# A nanobody against a PepSY domain

A methionine sits partway along a helix, a flexible, greasy side chain with a glutamate beside it and a lysine a turn further on. That helix and the neighbouring loops form our site, on a PepSY domain-containing protein from Elstera.

Here is the target: MLRFASAALALTLIAGGASAATLCKPAATPVSEDSVREMLTGKGYKDLKFGKDDGCMEAKGHNAAGKRVEIYIDPANGQIVKVKGE

And here is the starting nanobody, numbered sequentially along its chain: QVQLVETGGGLVQAGGSLRLSCAASGRTFSNLAIAWFRQAPGTEREFVALISMRGRTNYADSVKGRFVISRDNDKNMAYLQMNSLKSEDTAIYYCGASDFLVLDRAPLPENYQYWGQGTQVTVSS

Co-folded model of the target and the binder:
Amino acid sequence: MLRFASAALALTLIAGGASAATLCKPAATPVSEDSVREMLTGKGYKDLKFGKDDGCMEAKGHNAAGKRVEIYIDPANGQIVKVKGE
Amino acid sequence: QVQLVETGGGLVQAGGSLRLSCAASGRTFSNLAIAWFRQAPGTEREFVALISMRGRTNYADSVKGRFVISRDNDKNMAYLQMNSLKSEDTAIYYCGASDFLVLDRAPLPENYQYWGQGTQVTVSS
């Protein structure tokens, strides 16, 4: 279903409506949630829930100290671009 | 700041073995994914192997079954054991490191923030 919906989300060709100020740009082949979860878990983040925000992949969870965080990830390469709550 | 230094290169006959080492300094090694790349004259840097922060490995098809990547976080070292060497393995081998690498992007050199100076491996027939 989502594989077909990803084609339906080809409406992400919102190029005409996208703000130049978005934190991340869409990726034609975004990194997978599983690979990002694996990387974030390796860095000590836990309780991760994934979503999208500001063009980015967004992971909400806790850091190693137990503080709530929101992690913004570039879907093109998996790099962390912003962390809120740390 | 991370500094990476490769050692263990040299001249070896085809069918032989070498072990490359990558020493890291400047920050906590266990927070880095480590990869080996290689470059022959007139080519682009080619992915060889990755070991993630959690110890998961990924290999280029051309080296699977012959090369083994490993890491020793207590010594801040990563290793590339190269067995059954062939003349086409001749290259400068580079150690690369990334704070944030995901496995989906392991083959892409632009996703590595730190690089060593390289060590030459020459395989004679």
């Amino acid at each position: 279903m989502l594989r077909f919906a990803s084609a339906a989300l080809a409406l992400t060709l919102i190029a005409g409506g996208a703000s130049a100020a978005t934190l991340c740009k869409p990726a034609a082949t975004p990194v997978s949630e599983d690979s990002v979860r694996e990387m974030l878990t390796g860095k000590g983040y836990k309780d991760l829930k994934f979503g999208k925000d500001d063009g980015c992949m967004e992971a909400k969870g806790h850091n190693a100290a137990g503080k709530r965080v929101e992690i913004y990830i570039d879907p093109a390469n998996g790099q962390i671009v912003k962390v809120k709550g740390e | 700041q991370v500094q990476l230094v490769e050692t263990g290169g040299g001249l070896v006959q085809a069918g032989g073995s070498l072990r490359l080492s990558c020493a890291a300094s400047g920050r906590t090694f266990s927070n880095l994914a480590i990869a080996w790349f290689r470059q022959a004259p007139g080519t682009e840097r080619e992915f060889v192997a990755l070991i993630s922060m959690r110890g998961r490995t990924n290999y280029a098809d051309s080296v699977k079954g012959r090369f083994v990547i490993s890491r020793d976080n207590d010594k801040n070292m990563a290793y590339l054991q190269m067995n059954s060497l062939k003349s086409e393995d001749t290259a400068i081998y580079y150690c690369g490191a990334s704070d944030f690498l995901v496995l989906d992007r392991a083959p892409l050199p632009e996703n590595y923030q730190y690089w060593g100076q390289g060590t030459q491996v020459t395989v004679s027939s």

The structures and binding effects we discuss may be plausible, but all are computed and none is measured.

At the start, the nanobody's CDR2 loop lies against the target helix from Glu38 to Lys43. In CDR3, Phe100 and Val102 cover the methionine, target Met39. Binder Asp104 hydrogen-bonds to target Ser32 and Ser35, and binder Arg105 to the backbone of target Thr29 and Ala76. This design is our first lead, and each candidate is built from the current lead and compared with it.

## CDR2 and CDR3 across the site

We begin with Arg56Lys + Leu103Tyr, and predicted affinity is about unchanged. The larger tyrosine lies against target Asp34, Ser35 and Glu38, where leucine only grazed the latter two. But Lys56 has less hold on Glu38 than arginine had, and binder Phe100 leaves Met39. Gains and losses may cancel, and the lead stays.

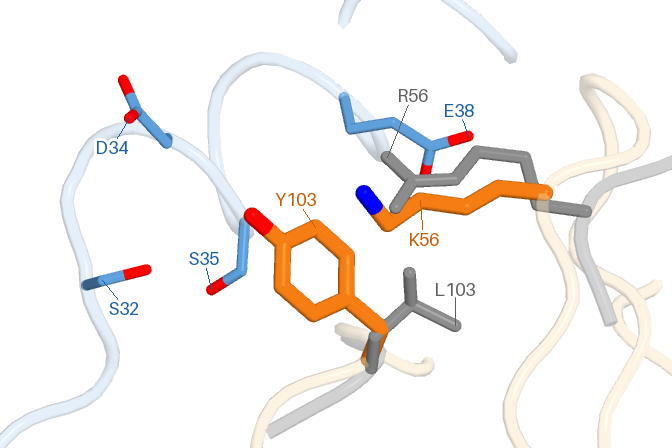
Leu103Tyr and Arg56Lys near target Asp34, Ser35 and Glu38, with old side chains in gray, new ones in orange and target residues in blue. In every panel, a dashed line is a polar contact in that particular model; the discussion ignores those that don't recur across predictions.

Next comes Arg54Ile + Asp104Val + Arg105Ile, which is predicted to bind worse. The model cannot place this binder with confidence, so we know only what is removed: Arg54's packing on the target helix, and the hydrogen bonds of Asp104 and Arg105. Hydrocarbon side chains cannot supply such bonds, a likely cause, though no edit is isolated here.

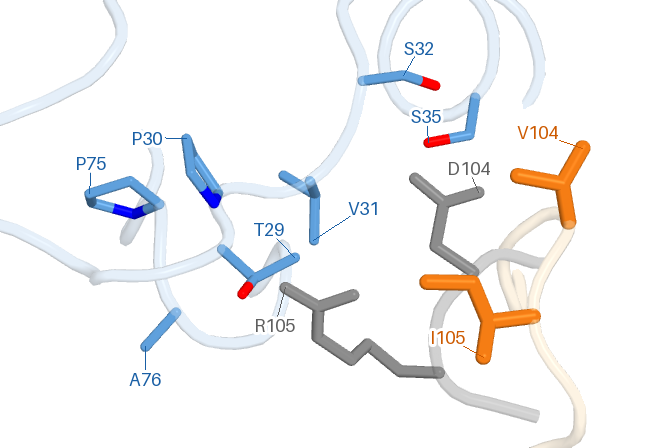
Arg105Ile and Asp104Val, laid onto the earlier design's pose, near target Thr29, Ser32, Ser35 and Ala76.

Ser52His + Phe100Asp + Arg105Met is less likely to bind, by the model. Again there is no reliable pose. Ser52, which brushed target Glu38, becomes bulkier, a charge replaces the ring on Met39, and position 105 loses its hydrogen-bond donors. Any of these could be responsible.

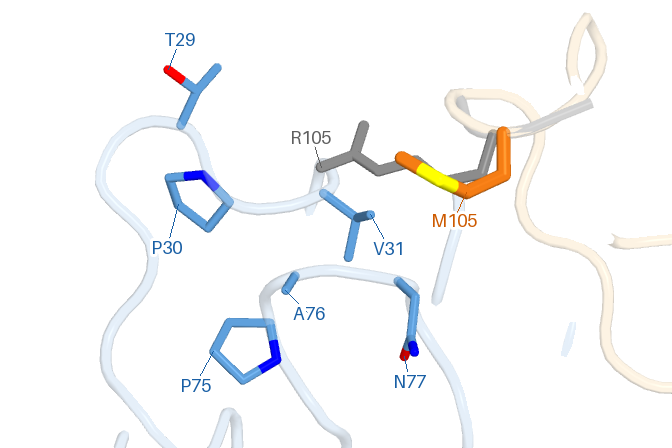
Arg105Met near target Thr29, Val31, Ala76 and Asn77.

Now take Leu103Tyr alone: predicted binding stays much the same. The ring rests on target Ser35, and binder Phe100 again loses Met39. Tyrosine is tolerated here but brings no clear gain by itself, so we keep the starting design.

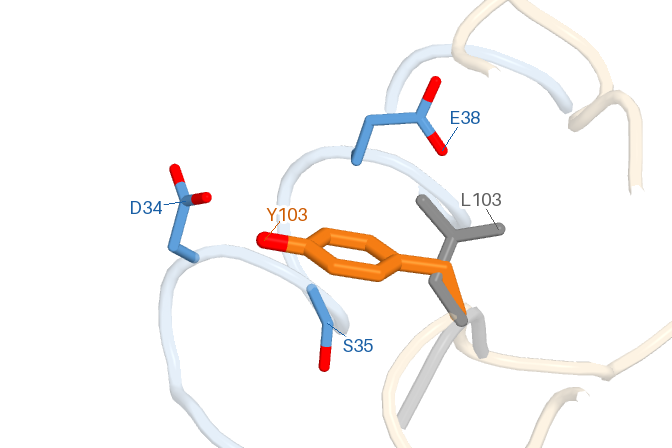
Leu103Tyr beside target Asp34, Ser35 and Glu38.

With Leu101Val + Leu103Tyr + Pro109Leu, predicted affinity increases. This time Tyr103 lies along target Asp34, Ser35 and Glu38 and hydrogen-bonds to Asp34. Val101 only skims Met39, as leucine did, and position 109 makes no lasting target contact before or after. Since tyrosine alone was neutral, its companions perhaps help by reshaping CDR3, though the contacts cannot show that. All three edits enter the current lead.

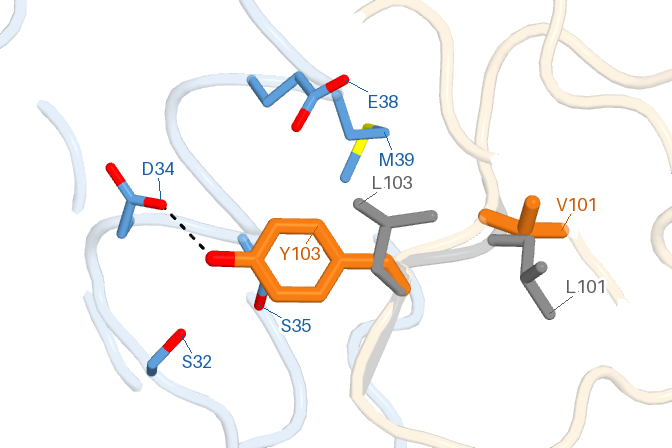
Leu103Tyr and Leu101Val near target Asp34, Ser35, Glu38 and Met39.

## The far end of the helix

Arg54Met is predicted to stabilize the complex. In the lead, Arg54 touches target Glu38 and makes a backbone hydrogen bond to it, but no salt bridge. Methionine gives up that bond and spreads over Glu38, Thr41 and Gly42. Glycine leaves the helix surface open, which plausibly suits a flexible, nonpolar side chain.

The effect also reaches CDR3, where binder Leu108, Glu110 and Asn111 gain contacts with target Asn77. Part of the benefit may therefore come from how the whole nanobody sits. We carry Met54 forward.

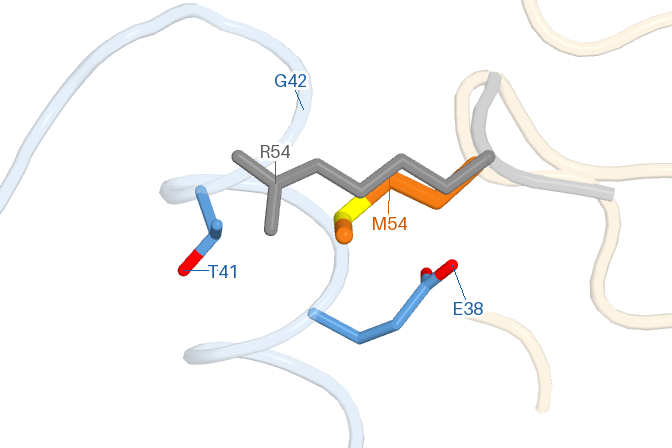
Arg54Met against target Glu38, Thr41 and Gly42, with the old binder laid onto the new pose.

## The Asn77 loop and the helix face

Asp99Glu + Asn111Gln is a poorer predicted binder. Glu99 keeps the salt bridge to target Lys43 but loses the backbone hydrogen bond. Asn111 bonded to target Gln79 and the backbone of Asn77, and the longer glutamine hardly reaches either. Binder Met54 also slips off Thr41 and Gly42.

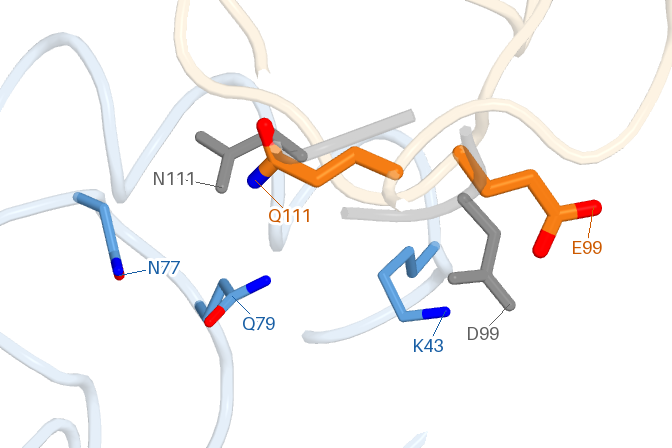
Asp99Glu and Asn111Gln with target Lys43, Asn77 and Gln79.

What about Asn111Gln by itself? Predicted affinity decreases. The same bonds to the target's Asn77 loop vanish, and Met54 slips in the same way, so this edit is enough to do harm. The amide group is unchanged, which suggests that one extra methylene puts it out of register with its partners.

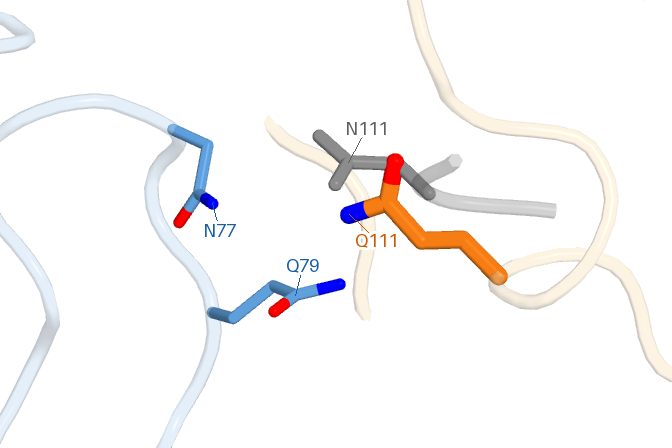
Asn111Gln beside target Asn77 and Gln79.

Tyr103Val + Asn111Gln is predicted to bind far worse. Beyond the lost bonds at position 111, valine only grazes target Ser35, where tyrosine covered Asp34, Ser35 and Glu38. The drop exceeds that of Asn111Gln alone, so in this lead the large ring seems to matter.

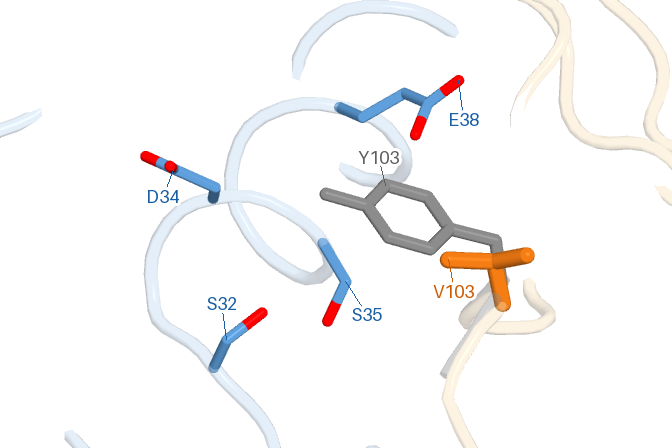
Tyr103Val near target Asp34, Ser35 and Glu38.

The pair Tyr103Val + Asn111Arg is predicted to destabilize the complex. Valine again falls short of the helix. Arg111 leans on target Asn77 without reproducing asparagine's hydrogen bonds, and binder Leu108 and Glu110 let go of Asn77. The current lead keeps Tyr103 and Asn111.

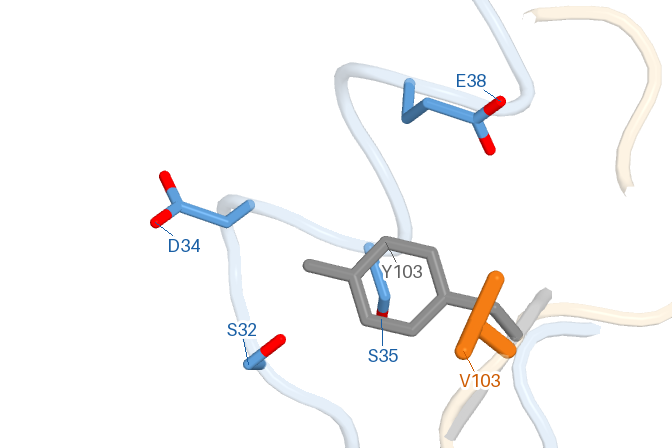
Tyr103Val alongside target Ser32, Asp34, Ser35 and Glu38.

## Around Met39

For Val102Leu + Arg105Ile, predicted affinity decreases sharply. Leu102 keeps valine's contacts with target Ser35, Val36, Met39 and Gly78, and adds Val31. Ile105 also touches Val31, but loses Asn77 and arginine's bonds to the backbone of Thr29 and Ala76. Those bonds are the obvious suspect, although the larger leucine could also push the binder out of place: its Met53, Met54 and Tyr103 all lose some helix contact.

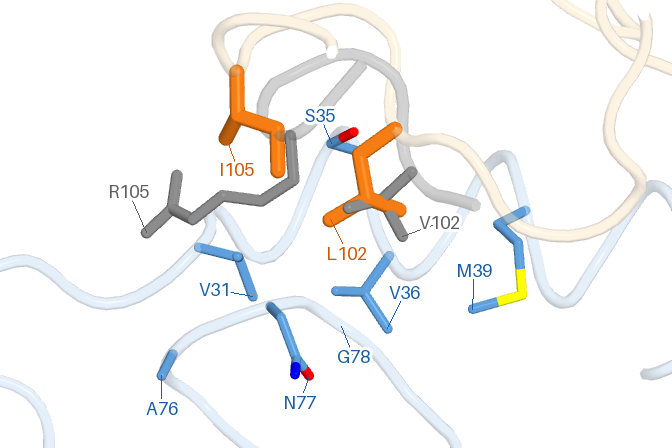
Val102Leu and Arg105Ile among target Val31, Val36, Met39, Ala76 and Asn77.

Arg56Lys + Phe100Gln is a better predicted binder. In the lead, Phe100 rests only on target Gln79. Glutamine touches both Met39 and Gln79, and hydrogen-bonds to Gln79 and the backbone of Ile80. An amide on a short carbon stem seems well suited to this boundary between greasy and polar surface. Lys56, meanwhile, settles against Glu38, which arginine only brushed. We cannot divide the credit, and both edits join the current lead.

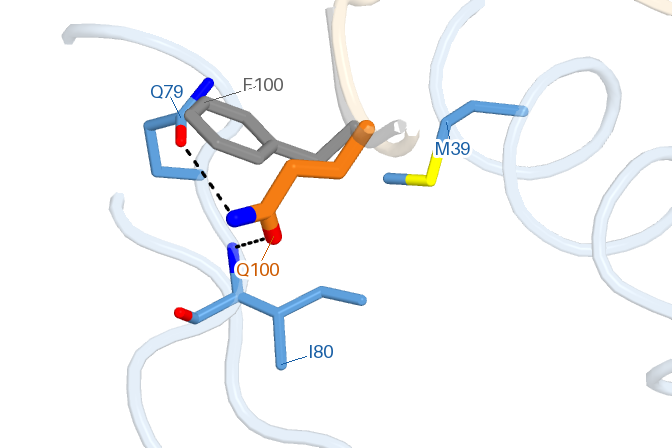
Phe100Gln with target Met39, Gln79 and Ile80.

## The serines at the start of the helix

Asp104Asn is predicted to bind much worse. The shape hardly changes, yet the bonds to target Ser32, both side chain and backbone, disappear, leaving the one to Ser35. Binder Gln100 also loses Gln79, and Tyr103 loses Asp34.

Why might so small an edit cost so much? A carboxylate accepts hydrogen bonds on both oxygens, and negative charge is generally favorable near a helix's amino end. Asparagine drops the charge and swaps an acceptor for a donor.

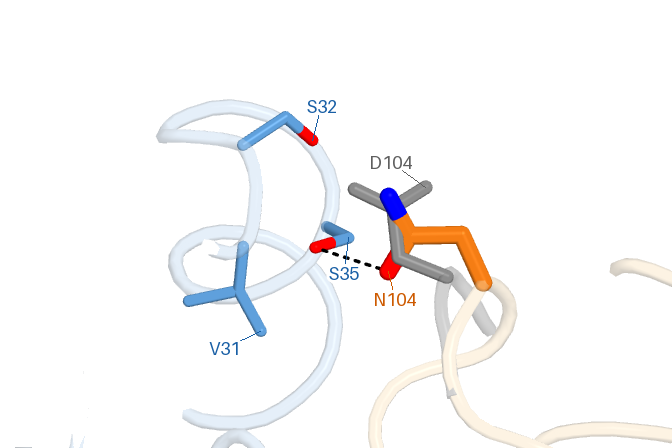
Asp104Asn beside target Val31, Ser32 and Ser35.

Tyr103Leu + Asp104Tyr is far less likely to bind, by the model. No dependable pose emerges. The edits remove the ring that lay along the target helix and put a bulky side chain where the carboxylate met the serines. Given Asp104Asn, position 104 is the likelier culprit.

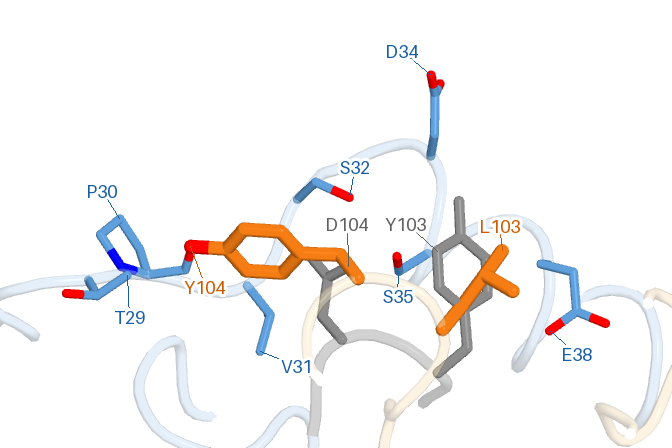
Asp104Tyr and Tyr103Leu near target Ser32, Asp34, Ser35 and Glu38.

Ser52His + Tyr103His + Asn111Gln is predicted to destabilize the complex greatly. Here too the placement is uncertain. The candidate replaces a serine that now hydrogen-bonds to target Glu38, shrinks the ring at 103, and repeats an edit at 111 that was unfavorable alone. We cannot separate the histidines' effects.

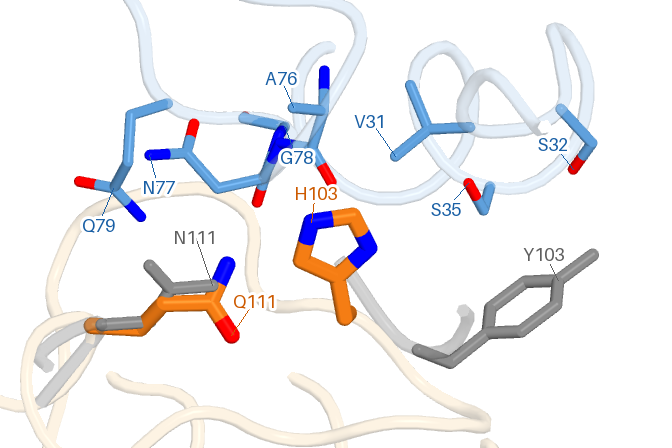
Tyr103His and Asn111Gln, laid onto the earlier design's pose, near target Ser35, Asn77 and Gln79.

## The edges at Gln79 and Lys43

With Asn111Tyr, we get a poorer predicted binder. Tyrosine lies against target Asn77 and Gln79 and hydrogen-bonds to Asn77, but asparagine's bonds to the Asn77 backbone and to Gln79 are gone. Binder Gln100 also loses Met39 and its own bond to Gln79. As with glutamine and arginine, a larger side chain seems unable to match asparagine's geometry.

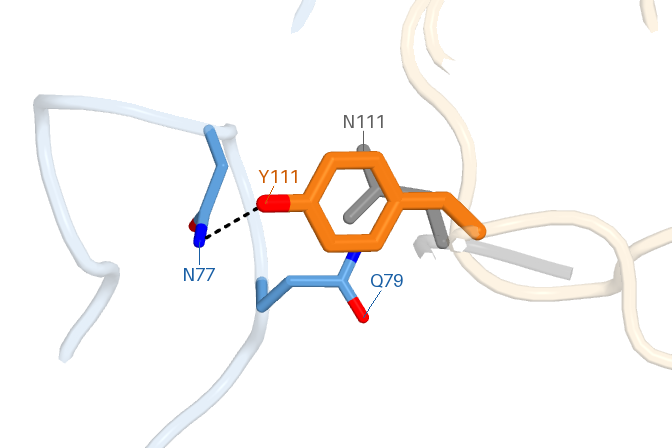
Asn111Tyr against target Asn77 and Gln79.

Asn58Thr + Asp99Glu is predicted to bind better. Position 58 has no persistent target contact with either residue. Glu99 keeps the backbone hydrogen bond to target Lys43 but loses the salt bridge, and binder Gln100 loses its bond to Ile80. The contacts do not explain this gain, and neither edit is tested alone. Both are kept.

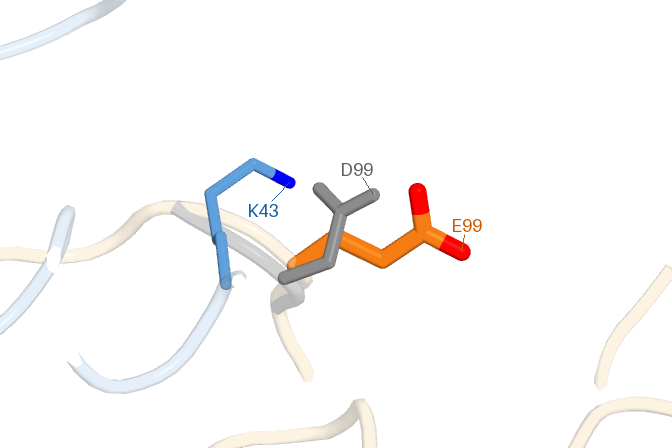
Asp99Glu beside target Lys43.

## What this target wants

That candidate is the best overall, predicted to bind far better than the start, with a confidently modelled interface. It carries Arg54Met + Arg56Lys + Asn58Thr + Asp99Glu + Phe100Gln + Leu101Val + Leu103Tyr + Pro109Leu.

Here is its sequence: QVQLVETGGGLVQAGGSLRLSCAASGRTFSNLAIAWFRQAPGTEREFVALISMMGKTTYADSVKGRFVISRDNDKNMAYLQMNSLKSEDTAIYYCGASEQVVYDRAPLLENYQYWGQGTQVTVSS

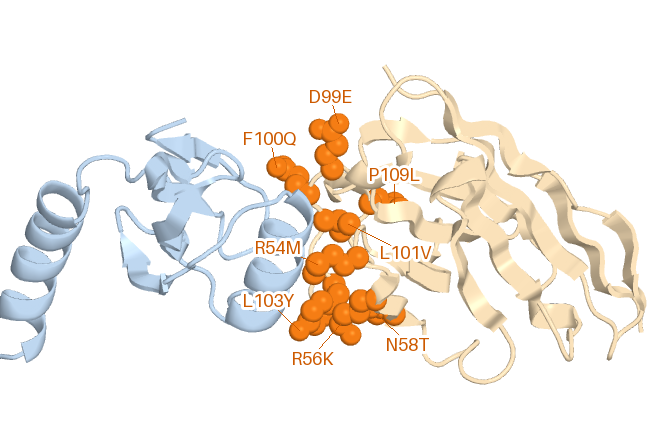
The whole final complex, with the target pale blue, the binder pale orange and side chains that differ from the start as orange spheres.

The predictions favor a binder with short, precisely placed polar side chains: aspartate at 104 for target Ser32 and Ser35, and asparagine at 111 for Asn77 and Gln79. They also favor keeping arginine at 105, donating to the backbone of Thr29 and Ala76, though it is only ever changed alongside other edits.

Along the target helix, they favor methionine at 54 over Thr41 and Gly42 and, in the company of the other CDR3 edits, tyrosine at 103 across Asp34, Ser35 and Glu38. With less certain individual credit, the best design has Val102 on Val36 and Met39, Gln100 between Met39 and Gln79, and Ser52 and Lys56 at Glu38. A salt bridge to Lys43 appears dispensable.

What the predictions suggest avoiding is loss of the charge at 104, a larger residue at 111, valine at 103, and nonpolar replacements at 105. On this surface, even a conservative edit can be costly when it disturbs a hydrogen bond.